Shaping an antibody against the toxin RelE

RelE is the toxin of a bacterial toxin–antitoxin pair, or addiction module. The site considered here spans its N-terminal loop, a neighboring strand and a helical surface where lysines mix with hydrophobic side chains.

Target sequence: MFDLKNTKYHVQYTSRFKKEYKKVIKQGKNKEKFLEVLNKIANGEELETKYRNHKLINNNIFKDCYECHISPDWLLVYIVQDEKLVLVLFATGSHSDLFNM

Starting antibody Fv: VH: QVQLVESGGGVVRPGRSLRLSCAASGFTFSTAHMNWVRQAPGKGLEWVAYISYNGSKKYYRDSVKGRFTISRDDSKNTLYLQMNSLRTEDTAVYYCARDEMVEDDFYLPFYGMGVWGLGTTVTVSS VL: DIVMTQSPLSLSVTPGEPASISCRSSQSVLYNGQSNNLDWYLQKPGHSPQLLIYLASKRASGVPDRFSGSGSGTEYTLKISRVEAEDVGVYYCMQAMQYPYTFGQGTKLEIK

The two are predicted to dock like this:
Amino acid sequence: MFDLKNTKYHVQYTSRFKKEYKKVIKQGKNKEKFLEVLNKIANGEELETKYRNHKLINNNIFKDCYECHISPDWLLVYIVQDEKLVLVLFATGSHSDLFNM
Amino acid sequence: QVQLVESGGGVVRPGRSLRLSCAASGFTFSTAHMNWVRQAPGKGLEWVAYISYNGSKKYYRDSVKGRFTISRDDSKNTLYLQMNSLRTEDTAVYYCARDEMVEDDFYLPFYGMGVWGLGTTVTVSS
Amino acid sequence: DIVMTQSPLSLSVTPGEPASISCRSSQSVLYNGQSNNLDWYLQKPGHSPQLLIYLASKRASGVPDRFSGSGSGTEYTLKISRVEAEDVGVYYCMQAMQYPYTFGQGTKLEIK
Repeated sequence: MFDLKNTKYHVQYTSRFKKEYKKVIKQGKNKEKFLEVLNKIANGEELETKYRNHKLINNNIFKDCYECHISPDWLLVYIVQDEKLVLVLFATGSHSDLFNM
Repeated sequence: QVQLVESGGGVVRPGRSLRLSCAASGFTFSTAHMNWVRQAPGKGLEWVAYISYNGSKKYYRDSVKGRFTISRDDSKNTLYLQMNSLRTEDTAVYYCARDEMVEDDFYLPFYGMGVWGLGTTVTVSS
Repeated sequence: DIVMTQSPLSLSVTPGEPASISCRSSQSVLYNGQSNNLDWYLQKPGHSPQLLIYLASKRASGVPDRFSGSGSGTEYTLKISRVEAEDVGVYYCMQAMQYPYTFGQGTKLEIK
């Protein structure tokens, strides 16, 4: 079970992430899948191949971000600040919501 | 029905040891973060110790650090508090409490101690 | 450690009248500038504590709507709009921002 205050990285949420997360949960996305991914990245664990985790290259909006798939067509964009031990959840949503604009 | 029942309290002299147990039922114990909270006679609540669901993280209040050890045995659905080198100021009712995941207006996770045991009394006196 | 200070420490209220308990923390318990990690517990006479309010303002399951919480940062308030006999007990604020968790001293509520 995830414990937000006992993770290797202190978790922060952007205002954008909070708004988008609320939207996808209201649309019926499974929050347990998000918590599973959050537990892994917040504790510095590598994500399994199925999550397709990768660094976003040359992205002006998501500078220095990683992106992974919580589930089909549900993406998480995040930043790892190793020196500060901070994990920033930046954005979430479908590929279309995050990248088509 | 979710339930926590403490046992193992008693009357002991200073410097002695006691082991408290907290029996859990009605939920999957191995997924729960657990706490010990105590209350001295006529006094307020005082958090004592925490153990994560998998036992990988343990925290203690400074006054018990090095003397008390929190542990869990998931095969027995039981939380423990080993109390060594007991002092008169450790006299209290000891509660076990389960963290519950709660959510804010954005469905983001937080924790509160939503399930409490009945308490077991420890008296340390000469 | 974060020190939690409650006032008053004792409160005597006529049934049907409001009650207000304040809680101050020695440092902010506002997580990420957005979520107040301040919980309220009630311990009725002879009973274990029970969670009343979490995240400063959200009622736990089964808690009547006459209980409300407010505040931000370092200052928090629990209000009971109309006190009933079953509300007798000791109220504790607790910060859940960081370990060690720390409680206020408690506020004893009695009926006049």

All structures and binding outcomes here were computed, not measured. Antibody residues are marked VH or VL and numbered sequentially along each chain; unmarked residues belong to RelE. Each candidate was built on the baseline, the best design so far, and compared with it.

The first candidate was VH T31→F/F106→Q. The threonine had rested against M1, and the phenylalanine, in CDR-H3, against K18 and K22. The pair was predicted to be strongly deleterious. No reliable pose emerged, but glutamine may cover the lysines' hydrocarbon stems less well than a ring does.

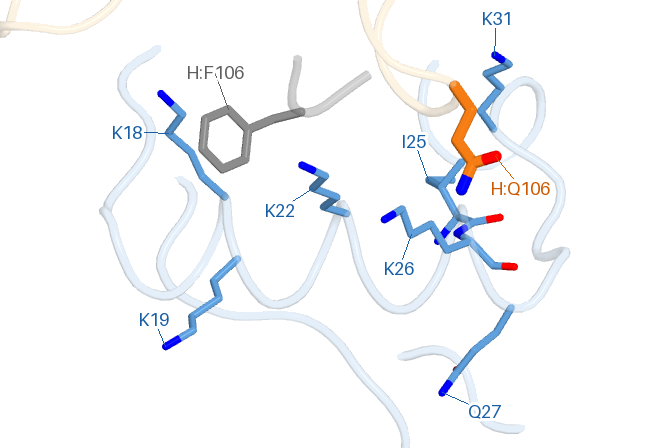
VH F106→Q overlaid on the baseline pose near K18 and K22, with the old side chain gray, the new one orange and target residues blue. Only one of the repeated predictions is pictured each time, with dashes for its possible hydrogen bonds; the text goes by what most predictions agree on, which may be fewer bonds.

VH Y53→T/Y59→K with VL Y31→F replaced three tyrosines. The first had touched M1, the second had hydrogen-bonded to N6, and the third had met L4, H10 and the V11 backbone. This was computed to be unfavorable. The complex was too uncertain to show why, though lost tyrosine hydrogen bonds could have contributed.

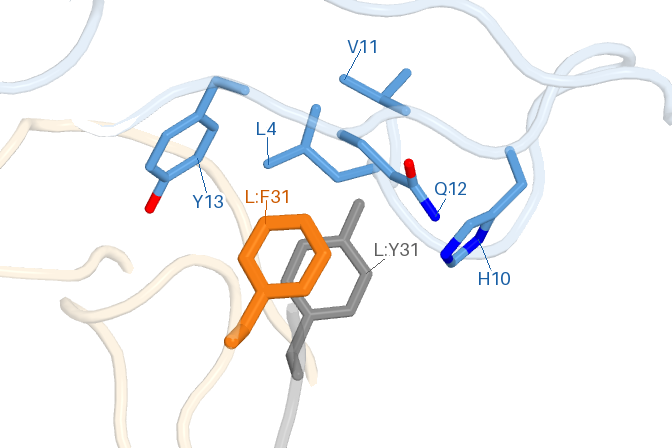
VL Y31→F beside L4, H10 and V11.

VH M101→P changed a methionine that lay against L35. It was predicted to be harmful. Proline made no lasting target contact, and nearby CDR-H3 residues lost contacts with K18 and K22, suggesting that its rigid backbone disturbed the loop.

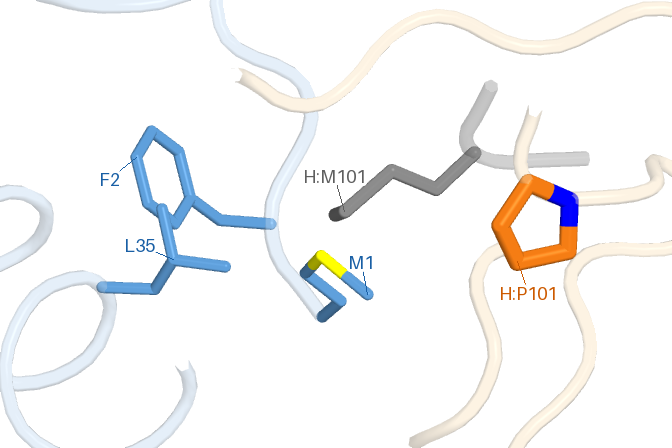
VH M101→P near M1, F2 and L35.

Next, VH F106→Q, at the ring against K18 and K22, was paired with VL A96→W, where the backbone had hydrogen-bonded to K5. This candidate was expected to be a much weaker binder. It could not be placed reliably; the missing ring, crowding by tryptophan or both may have been responsible.

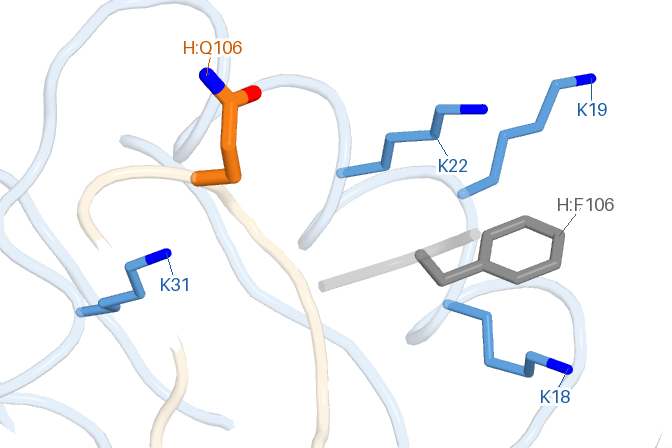
VH F106→Q overlaid on the baseline pose near K18, K19 and K22.

VH D105→P/F106→L altered the same ring and its neighbor, whose backbone had hydrogen-bonded to K22. The result was computed to be highly unfavorable. Its pose was unresolved, but a stiffer backbone and smaller side chain plausibly fitted the lysine-rich helix poorly.

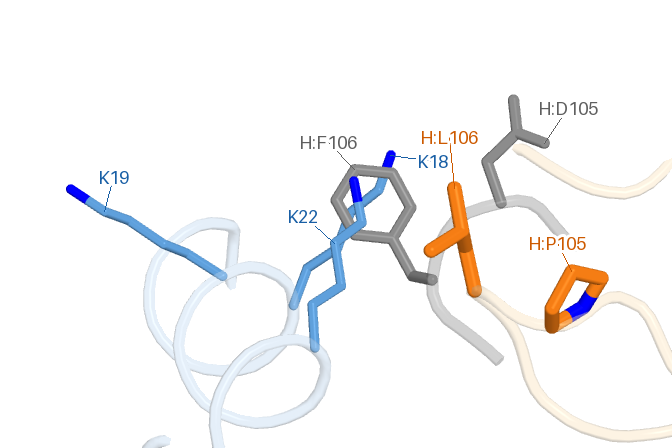
VH D105→P/F106→L beside K18, K19 and K22.

VH Y53→S came with VL Y31→H/Y99→H. These tyrosines had respectively touched M1, engaged L4, H10 and V11, and grazed D3 and N6. The set was predicted to be deleterious. Serine gained a hydrogen bond to the M1 backbone, but VL H31 kept only L4, so the smaller residues probably gave up more than they added.

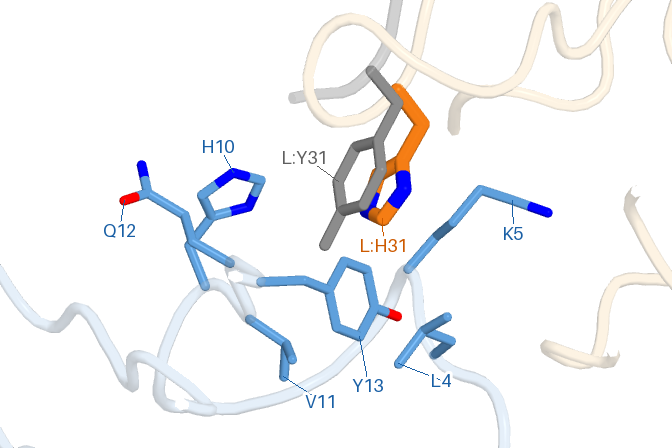
VL Y31→H near L4, H10 and V11.

VH D99→K with VL Y101→D changed an aspartate close to the like-charged D3 and a tyrosine that brushed K5. The combination was predicted to be very harmful. Although both new charges looked complementary to RelE, no dependable pose formed, leaving the result unexplained.

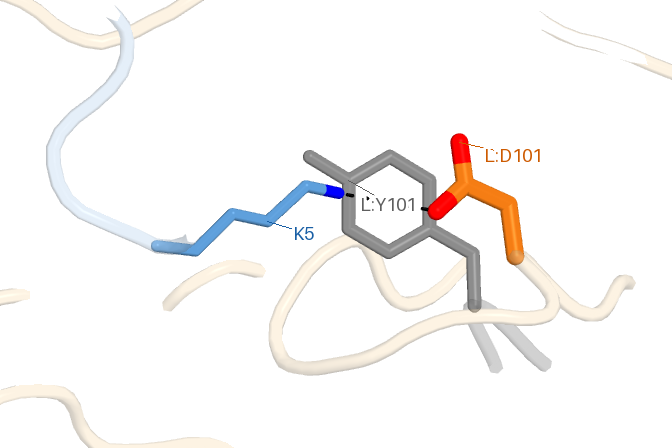
VL Y101→D next to K5.

VL M97→L exchanged a CDR-L3 residue that scarcely reached K5. It was computed to be favorable and entered the baseline. Leucine stayed just as peripheral, while VL N32 moved its hydrogen bond from the backbone of V11 to that of Y13. The benefit may have been indirect, through loop positioning.

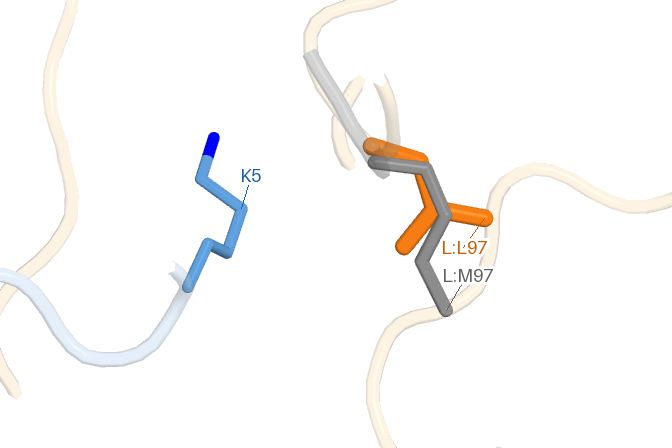
VL M97→L near K5.

VH D105→Y replaced the aspartate whose backbone bonded to K22. This candidate was expected to be a weaker binder. Tyrosine only skimmed K22, and VH Y107 lost touch with K26. Giving up the bond, and a negative charge near several lysines, was the likely cost.

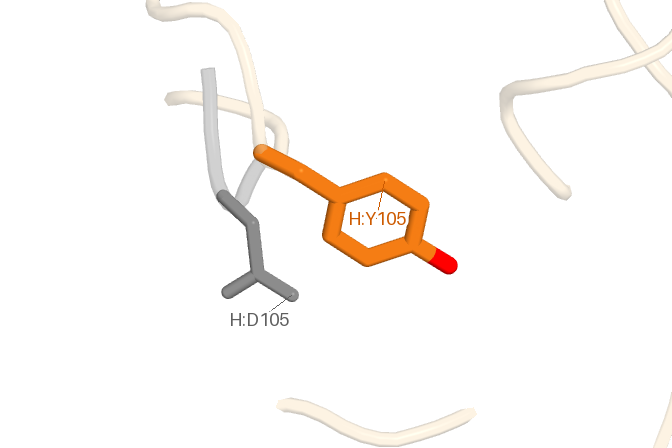
VH D105→Y, with no target residue near enough to be drawn.

VH Y53→F with VL N37→D changed a ring against M1 and an asparagine now at the fringe of K5. The pair was computed to be unfavorable. Phenylalanine still met M1 and aspartate formed a salt bridge with K5, so the direct contacts did not explain it. Packing lost elsewhere, at D3 and Y13, may have mattered.

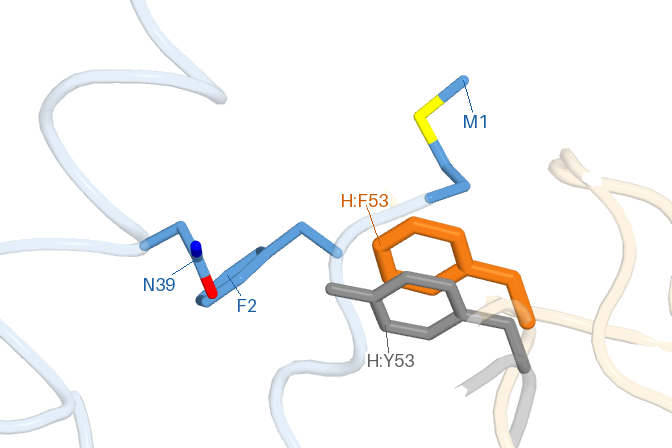
VH Y53→F beside M1, F2 and N39.

VH Y107→F/Y111→T was combined with VL N37→F. VH Y107 had lain across K22, I25 and K26, VH Y111 had covered M1 through D3 and bonded to the F2 backbone, and VL N37 had grazed K5. The trio was predicted to be severely deleterious. Without a trustworthy pose, no single change could be blamed.

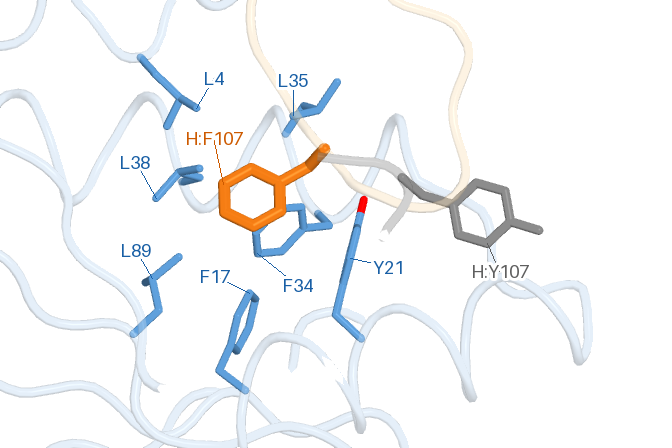
VH Y107→F overlaid on the baseline pose, with F17, Y21 and F34 among the residues drawn.

In VH T31→S/A32→Y/Y111→T, the first two positions had made little or no target contact, while the third had covered RelE's N-terminus. This was predicted to be beneficial, and all three changes joined the baseline. VH Y32 now lay against M1, and VH T111 touched D3 and hydrogen-bonded to K5. The new tyrosine may have taken over part of the old one's job while threonine supplied a polar partner for lysine.

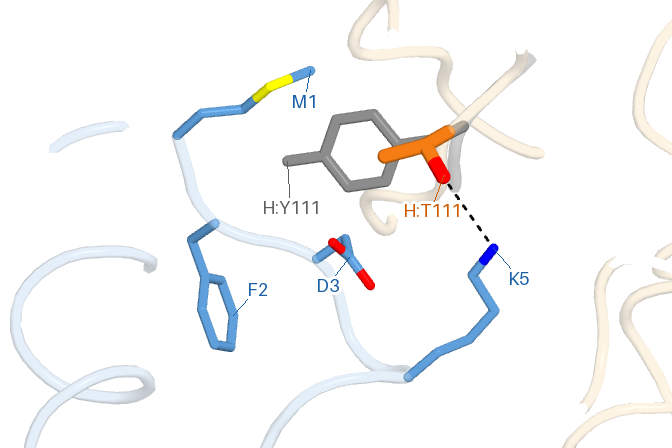
VH Y111→T among M1, F2, D3 and K5.

VL Q34→R replaced a glutamine resting on K18. It was predicted to be harmful. Arginine reached Y13 but brought its positive charge close to K18, and the repulsion probably outweighed that packing.

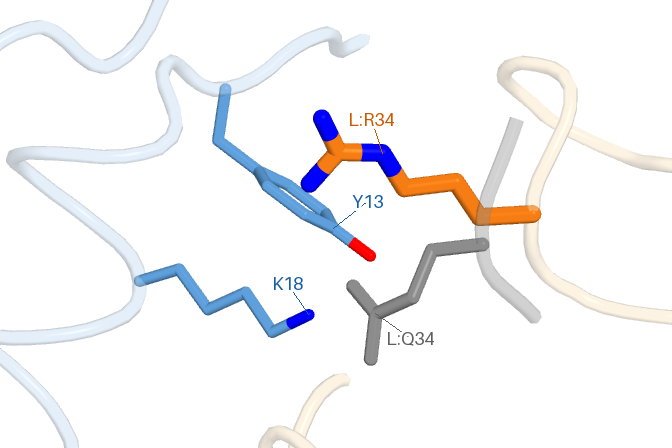
VL Q34→R near Y13 and K18.

VH Y107→M/L108→W changed the tyrosine spanning K22, I25 and K26, now also bonded through its backbone to Y21, and a leucine touching Y13 and Y21. The candidate was expected to be a weaker binder. Tryptophan reached a hydrophobic pocket including L4, F17, F34 and L89, but methionine touched only K31. Losing the tyrosine's hold on the helix may have cost more than the pocket returned.

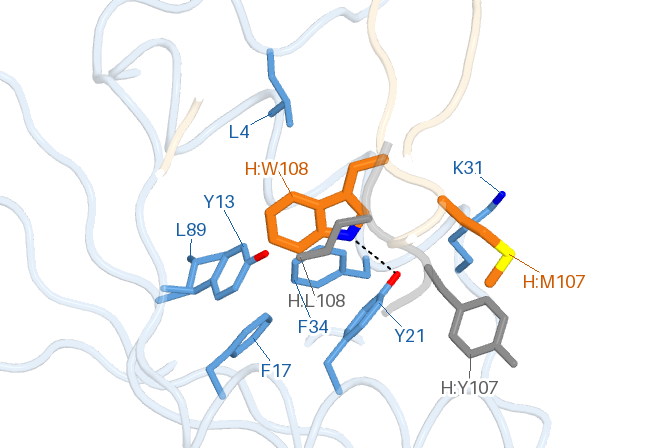
VH Y107→M/L108→W with Y13, F17, Y21, K31 and F34.

VH M101→P/Y107→F with VL Q34→R altered residues then touching M1, the helix around K22, and K18, respectively. This was computed to be strongly unfavorable. No convincing pose resulted. The proline and arginine had each scored poorly alone, so their penalties may have accumulated.

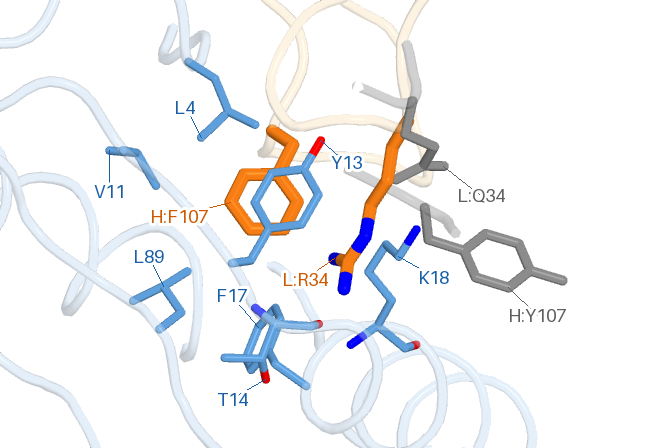
VH Y107→F and VL Q34→R overlaid on the baseline pose, with Y13, F17 and K18.

VH H33→N/L108→W changed a histidine hydrogen-bonded to D3 and the M1 backbone, along with the leucine on Y13 and Y21. The pair was predicted to be helpful and became the baseline. Asparagine preserved the M1 bond, and tryptophan nestled among L4, V11, Y13, F17, Y21, F34, L38 and L89, this time with VH Y107 still on the helix. Burying the large ring was the likely gain, although neither change was tested alone.

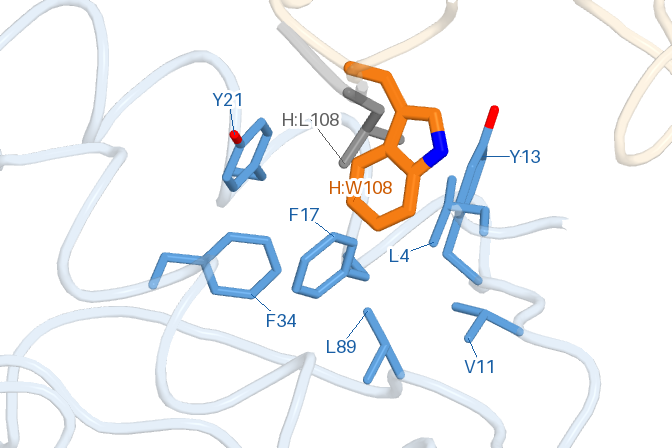
VH L108→W among L4, V11, Y13, F17, Y21, F34 and L89.

That candidate was the best overall, carrying VH T31→S/A32→Y/H33→N/L108→W/Y111→T and VL M97→L. It was expected to be a much stronger binder than the start, with moderate confidence in its modelled interface.

Final sequence: VH: QVQLVESGGGVVRPGRSLRLSCAASGFTFSSYNMNWVRQAPGKGLEWVAYISYNGSKKYYRDSVKGRFTISRDDSKNTLYLQMNSLRTEDTAVYYCARDEMVEDDFYWPFTGMGVWGLGTTVTVSS VL: DIVMTQSPLSLSVTPGEPASISCRSSQSVLYNGQSNNLDWYLQKPGHSPQLLIYLASKRASGVPDRFSGSGSGTEYTLKISRVEAEDVGVYYCMQALQYPYTFGQGTKLEIK

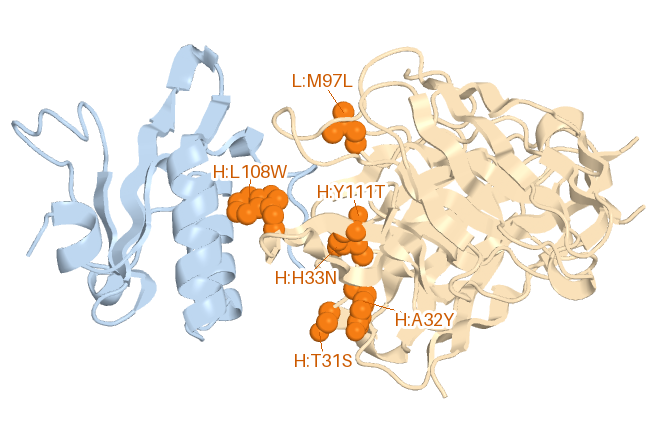
The whole final complex, with RelE pale blue, the antibody pale orange and side chains that differ from the start as orange spheres.

Against RelE, the predictions favored an aromatic stretch in CDR-H3: phenylalanine at VH 106 along K18 and K22, tyrosine at VH 107 across K22, I25 and K26, and tryptophan at VH 108 in the hydrophobic pocket, accompanied by asparagine at VH 33. Nearby, they preferred methionine at VH 101 and aspartate at VH 105, while the untested VH E103 paired with K31. Polar partners lined the N-terminal loop, with VH N33 at M1, VH Y50 at D3 and N6, and VH T111 and VL Y101 at K5. VL Y31 and VL N32 held the strand's backbone, and neutral VL Q34 suited K18.

The predictions disfavored proline at VH 101, a positive charge beside K18, and every combination that replaced VH F106 or VH Y107. Candidates that added seemingly complementary charges near D3 or K5 also fared worse, so the favored binder combined broad hydrophobic packing with largely neutral hydrogen-bond partners around it.